# Fitting an antibody to a terminase small subunit

How can one binder satisfy both charged and oily side chains on the same helical surface? This site on a Caudoviricetes terminase small subunit poses that problem. Its aspartates, glutamates and lysines are costly to bury without polar partners, while its nonpolar patches favor shelter from water.

Target sequence: MARRSNLQIYIDNVAIAAKRKLTAAEKAKLVKAYNAGDGRVSADTASEIIHKGKPSVGQRAAYDDLNKQAQKQSSEELVDSRSTLYGTFCGRADLTVDLMERLQKHPKWPAIPSWGKWALTMLVEKIGRIVEGDPSYDDNWKDIGGYAELARRNSVGEKA

Starting antibody Fv: VH: QVQLQESGPGLVKPSQTLSLSCTVSGGSYNRPFIHWSWIRQYPGKGLEWIGYIRVSGKTKYNPSLKSRITISQHTSENQFSLKLNSVTVADTAVYYCARMDNFPFSPWAFDIWGQGTMVTVSS VL: QSVLTQPPSASGSPGQSVTISCTGTSSDIGSYHYFSWYQHHPGKAPKLIISENSKRPSGVPDRFSGSKSGNTASLTVSGLQAEDEAEYYCSSADDDYVLVFGGGTKLTVL

This is the structural model for those sequences.
């Protein structure tokens, strides 16, 4: 099943926030703004394209963080697609959640920087996929290496 | 935007079973870190956590209510439900459904709430 | 069983700051590690305003701030406005992953 790109999800979410179908011209302008802003489009820019003016307070709230919503929704669609590949959803999900709850119970967890919490969470998720899925599946092991390296770079202030 | 909406009868007689449902819209229901939760409040009093269910079916209940609670779900309908047995007037409250997403946001926090539904237990 | 204790009321004038405390009982060091705060206007859904002791969700004004020292969490509302008049609840999970709420603090803006 093909998944939508972050750009396509962003465009779909703008249409939802505008509560109407977007024209081809509006989509083209949003695509151009999305690419020029390296995946970010401000509420002001989106409102100028869609409403020909500054957003109202309600429109600003609706348009803010749409790029982040698109990334979250894309990750959710990917998780659904991959769970048929890596094992039973119920078993893997419970192990991952239980391990995370144990980590989050630790009194020092709140003080871990956000990059560390994110990386540790991704590592635990991959552990769940390996234990309850196919441990020979290379991408889970590659992902562990990638998340560990990103965390290492953040720990010393190194840029990617 | 994820939205939650409670539904069910507003009036229940003592000793009967209170049944509520919560419909989730505007987002994915089937995320394993989400704990779909029930919380209640007496008028003029504080909030009380009732319990949660994860998409796997795993539940956790407030020990003070545990013997009377059943939380279940209909994942194909993006719904979860609360049954509270043997109600008394002490169970009169506003009942909320809520989302607790322990990944990647705000662990141990209810970030999205329904509007609540008033349930009165009276003879 | 663990209890989160809040003052029943607090008040301040417009433009002032008010701090609301939330103290957990502990049989061990630091039984409560994650505090969240909810703003509740009558007739509306509660709204998460602070998570992980001090984080503000998107859309929450920066005049709301949270902190934690030991088993005591604090919510500070600076630059008080009339709409800040509400009930405020703290919440945390105990050592058995039971979610608990404080008794609530009624904030009055004078």

All structures and binding outcomes here come from computation, not measurement. Antibody residues are marked VH or VL, and unmarked residues are the target's. Numbering is sequential along each chain. Each variant is built on and compared with the template, the best design so far.

## 1. VH P32->I and VH W108->R

Problem: VH P32, in CDR-H1, touches A93, and VH W108, in CDR-H3, rests against E101. Does binding go down after these substitutions?

Solution: No, predicted binding goes up, and this variant becomes the template. The pose shifts, and VH I32 reaches F89, A93 and T96, while VH F33 gains T121. VH R108 finds no steady partner, and the VH K58 salt bridge to D98 and hydrogen bonds to Q104 are lost. Broader nonpolar packing may outweigh those losses, though neither substitution is tested alone.

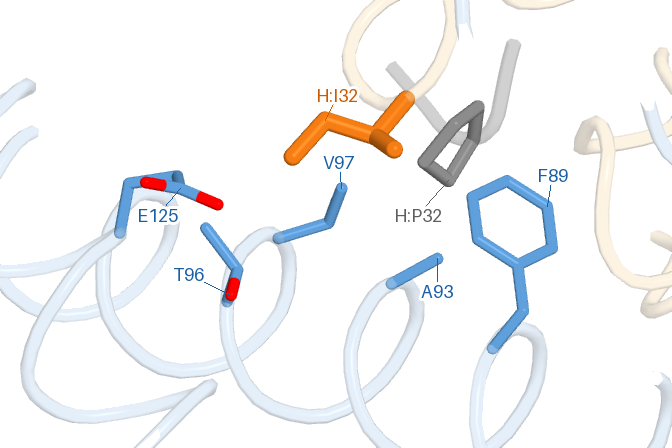
VH P32->I near F89, A93 and T96, with the old side chain gray, the new one orange and target residues blue. Throughout, dashed lines are the polar contacts of just the one model drawn; the text follows the consensus of the predictions, so the two can differ.

## 2. VH R54->Y

Problem: VH R54, in CDR-H2, forms salt bridges with D94, D98 and E101 and lies against V97. Is tyrosine a gain or a loss?

Solution: A predicted loss, with no reliable pose. Neutral tyrosine probably cannot replace arginine's positive charge amid these carboxylates.

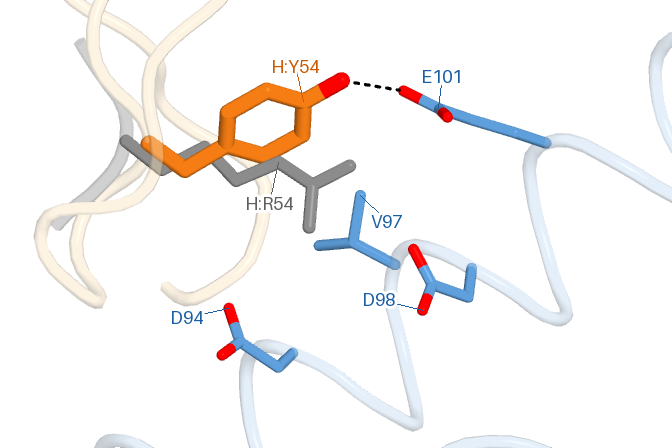
VH R54->Y near D94, V97, D98 and E101.

## 3. VH R31->M, VH K58->Y and VL Y34->L

Problem: VH R31 has no steady contact, and VH K58 only grazes D94 and D98. VL Y34, in CDR-L1, nestles against Q104, W109 and P110, hydrogen bonding to W109. Could these substitutions tighten the hold?

Solution: No, the predicted hold is far looser, and the pose is uncertain. Leucine lacks the ring and hydroxyl of VL Y34, a plausible cost, but the VH substitutions may contribute.

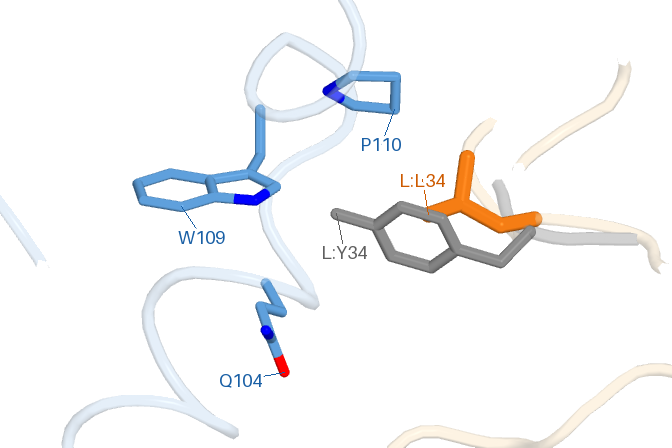
VL Y34->L, overlaid on the template's pose, near Q104, W109 and P110.

## 4. VH S28->A

Problem: VH S28, in CDR-H1, makes no lasting contact in this template. Suppose alanine replaces it: is that an upgrade?

Solution: No, the prediction is a wash, and the template stays. Alanine makes no lasting contact either, suggesting that the hydroxyl matters little here. VH N102 and VL Y34 regain hydrogen bonds to Q104, without evident benefit.

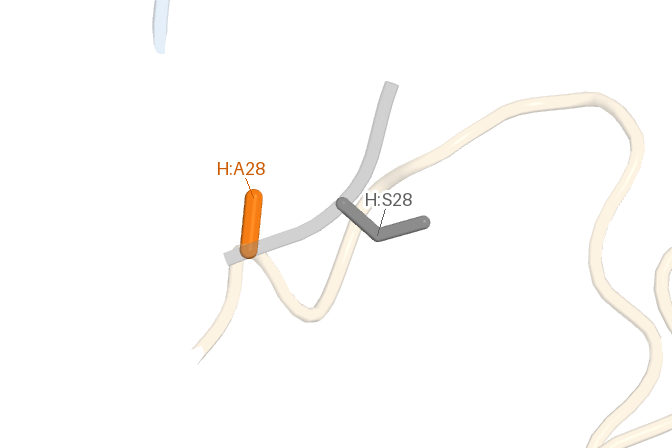
VH S28->A, with the template overlaid on the new pose and no target residue close enough to draw.

## 5. VH R54->N, VH R108->I and VL Y34->R

Problem: VH R54 pairs with the acidic cluster of D94, D98 and E101, VH R108 lacks a steady partner, and VL Y34 meets Q104, W109 and P110. Does binding drop?

Solution: Yes, predicted binding drops sharply, and no dependable pose emerges. Losing both the charge at VH 54 and the aromatic packing at VL 34 could explain it, though the effects cannot be separated.

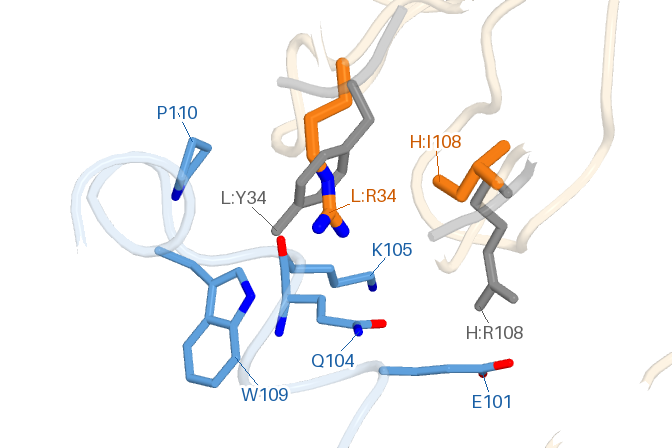
VL Y34->R and VH R108->I, overlaid on the template's pose, near E101, Q104, W109 and P110.

## 6. VH R54->K, VL H33->V and VL Y97->D

Problem: VH R54 bridges the acidic cluster, VL H33 touches the target's P107, and VL Y97, in CDR-L3, lies against E101 and K105. Would you call this a gain or a loss?

Solution: A large computed loss, without a trustworthy pose. Lysine keeps the charge but lacks arginine's broad hydrogen-bonding head, and the new aspartate may repel E101. Lysine alone remains untested.

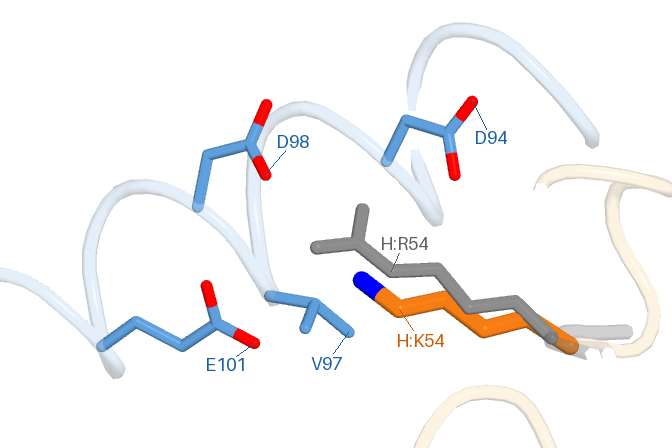
VH R54->K, overlaid on the template's pose, near D94, V97, D98 and E101.

## 7. VH I32->M and VH S56->K

Problem: VH I32 covers F89, A93 and T96. VH S56, in CDR-H2, touches C90 and hydrogen bonds to D94. Could longer side chains grip more tightly?

Solution: No, the modelled grip is much looser, and the antibody cannot be placed with confidence. Lysine may be too long for serine's spot despite the nearby acid, or flexible methionine may fit less well than branched isoleucine.

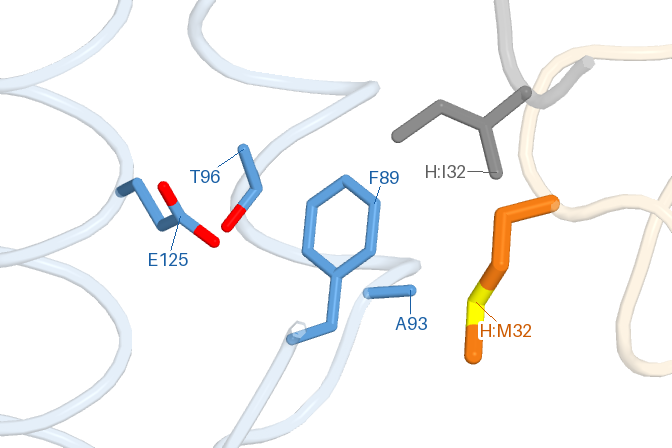
VH I32->M near F89, A93, T96 and E125.

## 8. VH F33->G

Problem: VH F33, in CDR-H1, presses against T96, M100 and T121. Would swapping in glycine be an upgrade?

Solution: No, a large predicted downgrade, with no convincing pose. This lone substitution shows the phenylalanine's importance. Removing the ring probably leaves a nonpolar gap, and glycine may also loosen the loop.

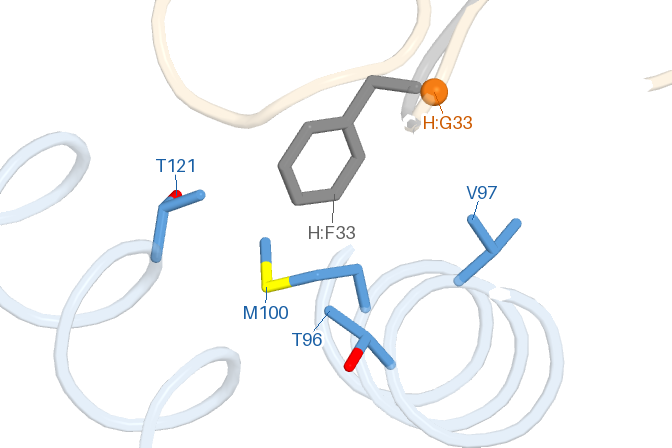
VH F33->G, overlaid on the template's pose, near T96, V97, M100 and T121.

## 9. VH F103->M, VH R108->W and VL H33->F

Problem: VH F103, in CDR-H3, contacts W118, T121 and M122. VH R108 has no steady partner, and VL H33 touches the target's P107. Does binding go down?

Solution: No, predicted binding rises, making this the template. In a shifted pose, VH M103 touches W118, and VL F33 meets Q104 and K105. The restored VH W108 rests on E101 and hydrogen bonds to Q104. The VH K58 salt bridge to D98 returns, as do the Q104 hydrogen bonds of VH N102 and VL Y34. A better fit around Q104 may be responsible, but the credit belongs to the combination.

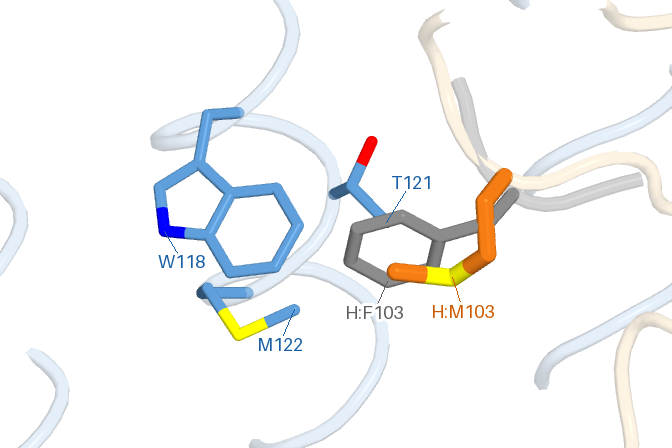
VH F103->M near W118, T121 and M122.

## 10. VH R54->Y

Problem: In the new template, VH R54 still bridges D94, D98 and E101 and touches V97. Is tyrosine a gain or a loss in this setting?

Solution: Again a predicted loss. Tyrosine lies against V97 and E101 and hydrogen bonds to E101, but the salt bridges are gone. VH H35 trades its E101 hydrogen bond for contact with V97, which VH F33 loses. Packing apparently cannot make up for charge pairing here.

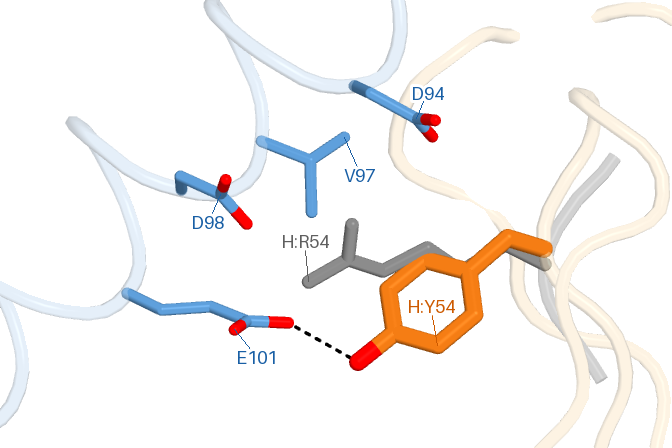
VH R54->Y beside D94, V97, D98 and E101.

## 11. VH N102->L

Problem: VH N102, in CDR-H3, hydrogen bonds to Q104 through its own backbone. Could leucine give a tighter hold?

Solution: Yes, a far tighter predicted hold, and this variant becomes the template. The backbone bond survives, since it needs no side-chain amide. The pose shifts: VH I32 gains C90, VH M103 gains M122, and VH R54 hydrogen bonds to the D94 backbone. Leucine's own contacts do not explain the gain; it may settle the loop so that other residues fit better.

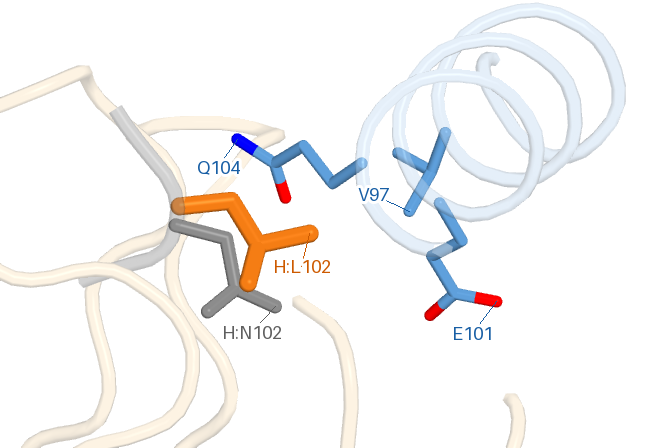
VH N102->L, with the earlier binder overlaid on the new pose, near V97, E101 and Q104.

## 12. VH P104->S, VH F105->S and VL Y34->T

Problem: In CDR-H3, VH P104 meets K117, W118 and T121, while VH F105 covers K72, S75, E76 and W118. VL Y34 touches P110 and hydrogen bonds to W109 and the Q104 backbone. Would small polar replacements be an upgrade?

Solution: No, a computed downgrade. None of the new residues keeps a steady target contact, and VH I32 and VH R54 lose their latest gains. VH I32 picks up V97 and VL D95 forms a salt bridge with K105, but the lost ring packing probably costs more.

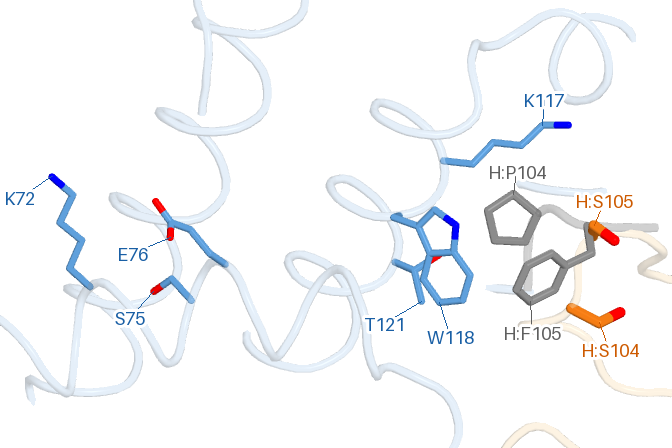
VH F105->S and VH P104->S near K72, E76, K117, W118 and T121.

## 13. VH K58->Y and VH P104->W

Problem: VH K58, in CDR-H2, lies along D94 and pairs with D98. VH P104 sits against K117, W118 and T121. Does binding fall with aromatics at both positions?

Solution: Yes, predicted binding falls steeply, leaving the pose unresolved. Tryptophan may crowd proline's place or reshape the loop, while tyrosine cannot keep the salt bridge. Either could dominate.

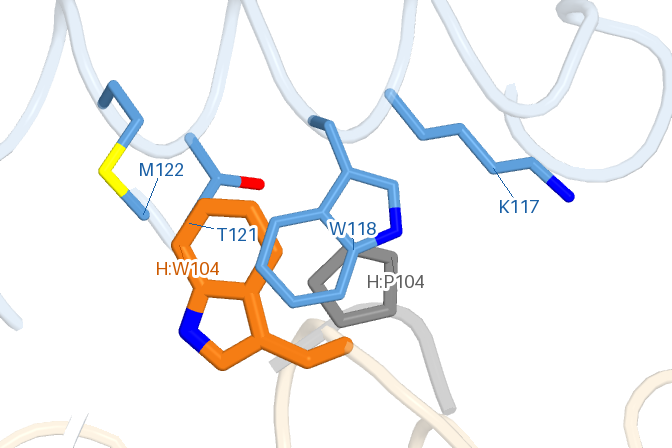
VH P104->W, overlaid on the template's pose, near K117, W118, T121 and M122.

## 14. VH N30->S, VH P104->S and VL E52->D

Problem: VH N30 brushes S83 and C90, VH P104 contacts K117, W118 and T121, and VL E52, in CDR-L2, forms a salt bridge with K117. Gain or loss?

Solution: A predicted loss. Neither serine holds a contact, and VL D52 only skims P110 and K117. VH F105 loses K72 and W118, and VL Y34 loses its bond to the Q104 backbone. Aspartate seems too short for the salt bridge, and proline may help position VH F105, though neither idea is tested alone.

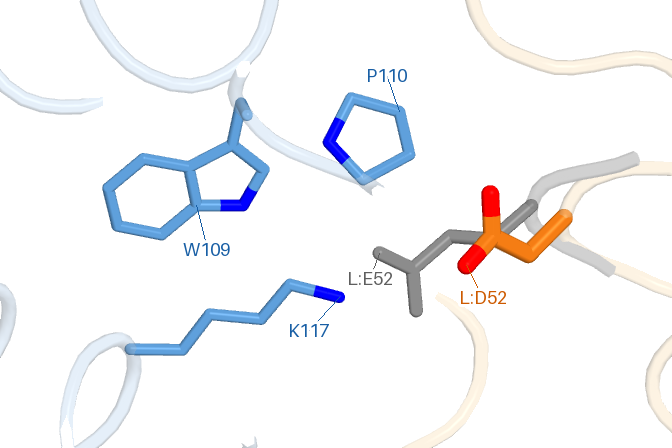
VL E52->D near W109, P110 and K117.

## What this target asks of a binder

The best design is variant 11, predicted to bind far better than the start. It carries VH P32->I, VH N102->L, VH F103->M and VL H33->F, with VH W108 restored.

Final sequence: VH: QVQLQESGPGLVKPSQTLSLSCTVSGGSYNRIFIHWSWIRQYPGKGLEWIGYIRVSGKTKYNPSLKSRITISQHTSENQFSLKLNSVTVADTAVYYCARMDLMPFSPWAFDIWGQGTMVTVSS VL: QSVLTQPPSASGSPGQSVTISCTGTSSDIGSYFYFSWYQHHPGKAPKLIISENSKRPSGVPDRFSGSKSGNTASLTVSGLQAEDEAEYYCSSADDDYVLVFGGGTKLTVL

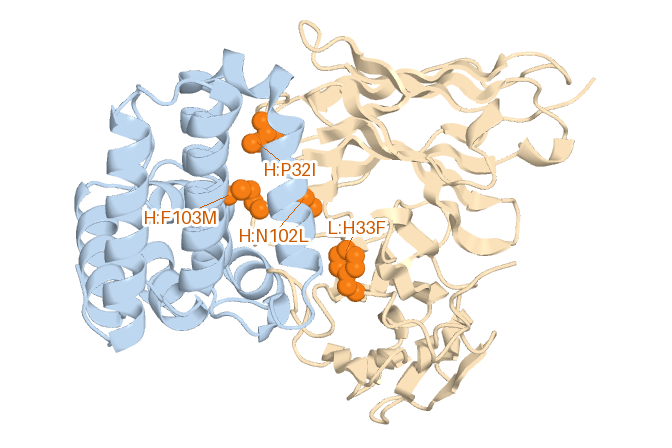
The final complex, with the target pale blue, the binder pale orange and side chains that differ from the start as orange spheres.

The clearest lessons come from single substitutions. The predictions favor arginine at VH 54 facing D94, D98 and E101, phenylalanine at VH 33 on the patch around M100, and leucine over asparagine at VH 102.

Combined substitutions support the rest more tentatively. The predictions favor branched VH I32 near F89, small VH S56 beside D94, and positive VH K58 beside D98. They also favor nonpolar VH M103, VH P104 and VH F105 around W118, aromatic VH W108, VL F33, VL Y34 and VL Y97 around Q104 and K105, and the reach of VL E52 toward K117.

They argue against removing positive charge from the acidic cluster, trading well-packed rings for small side chains, and forcing bulk into VH 56 or VH 104.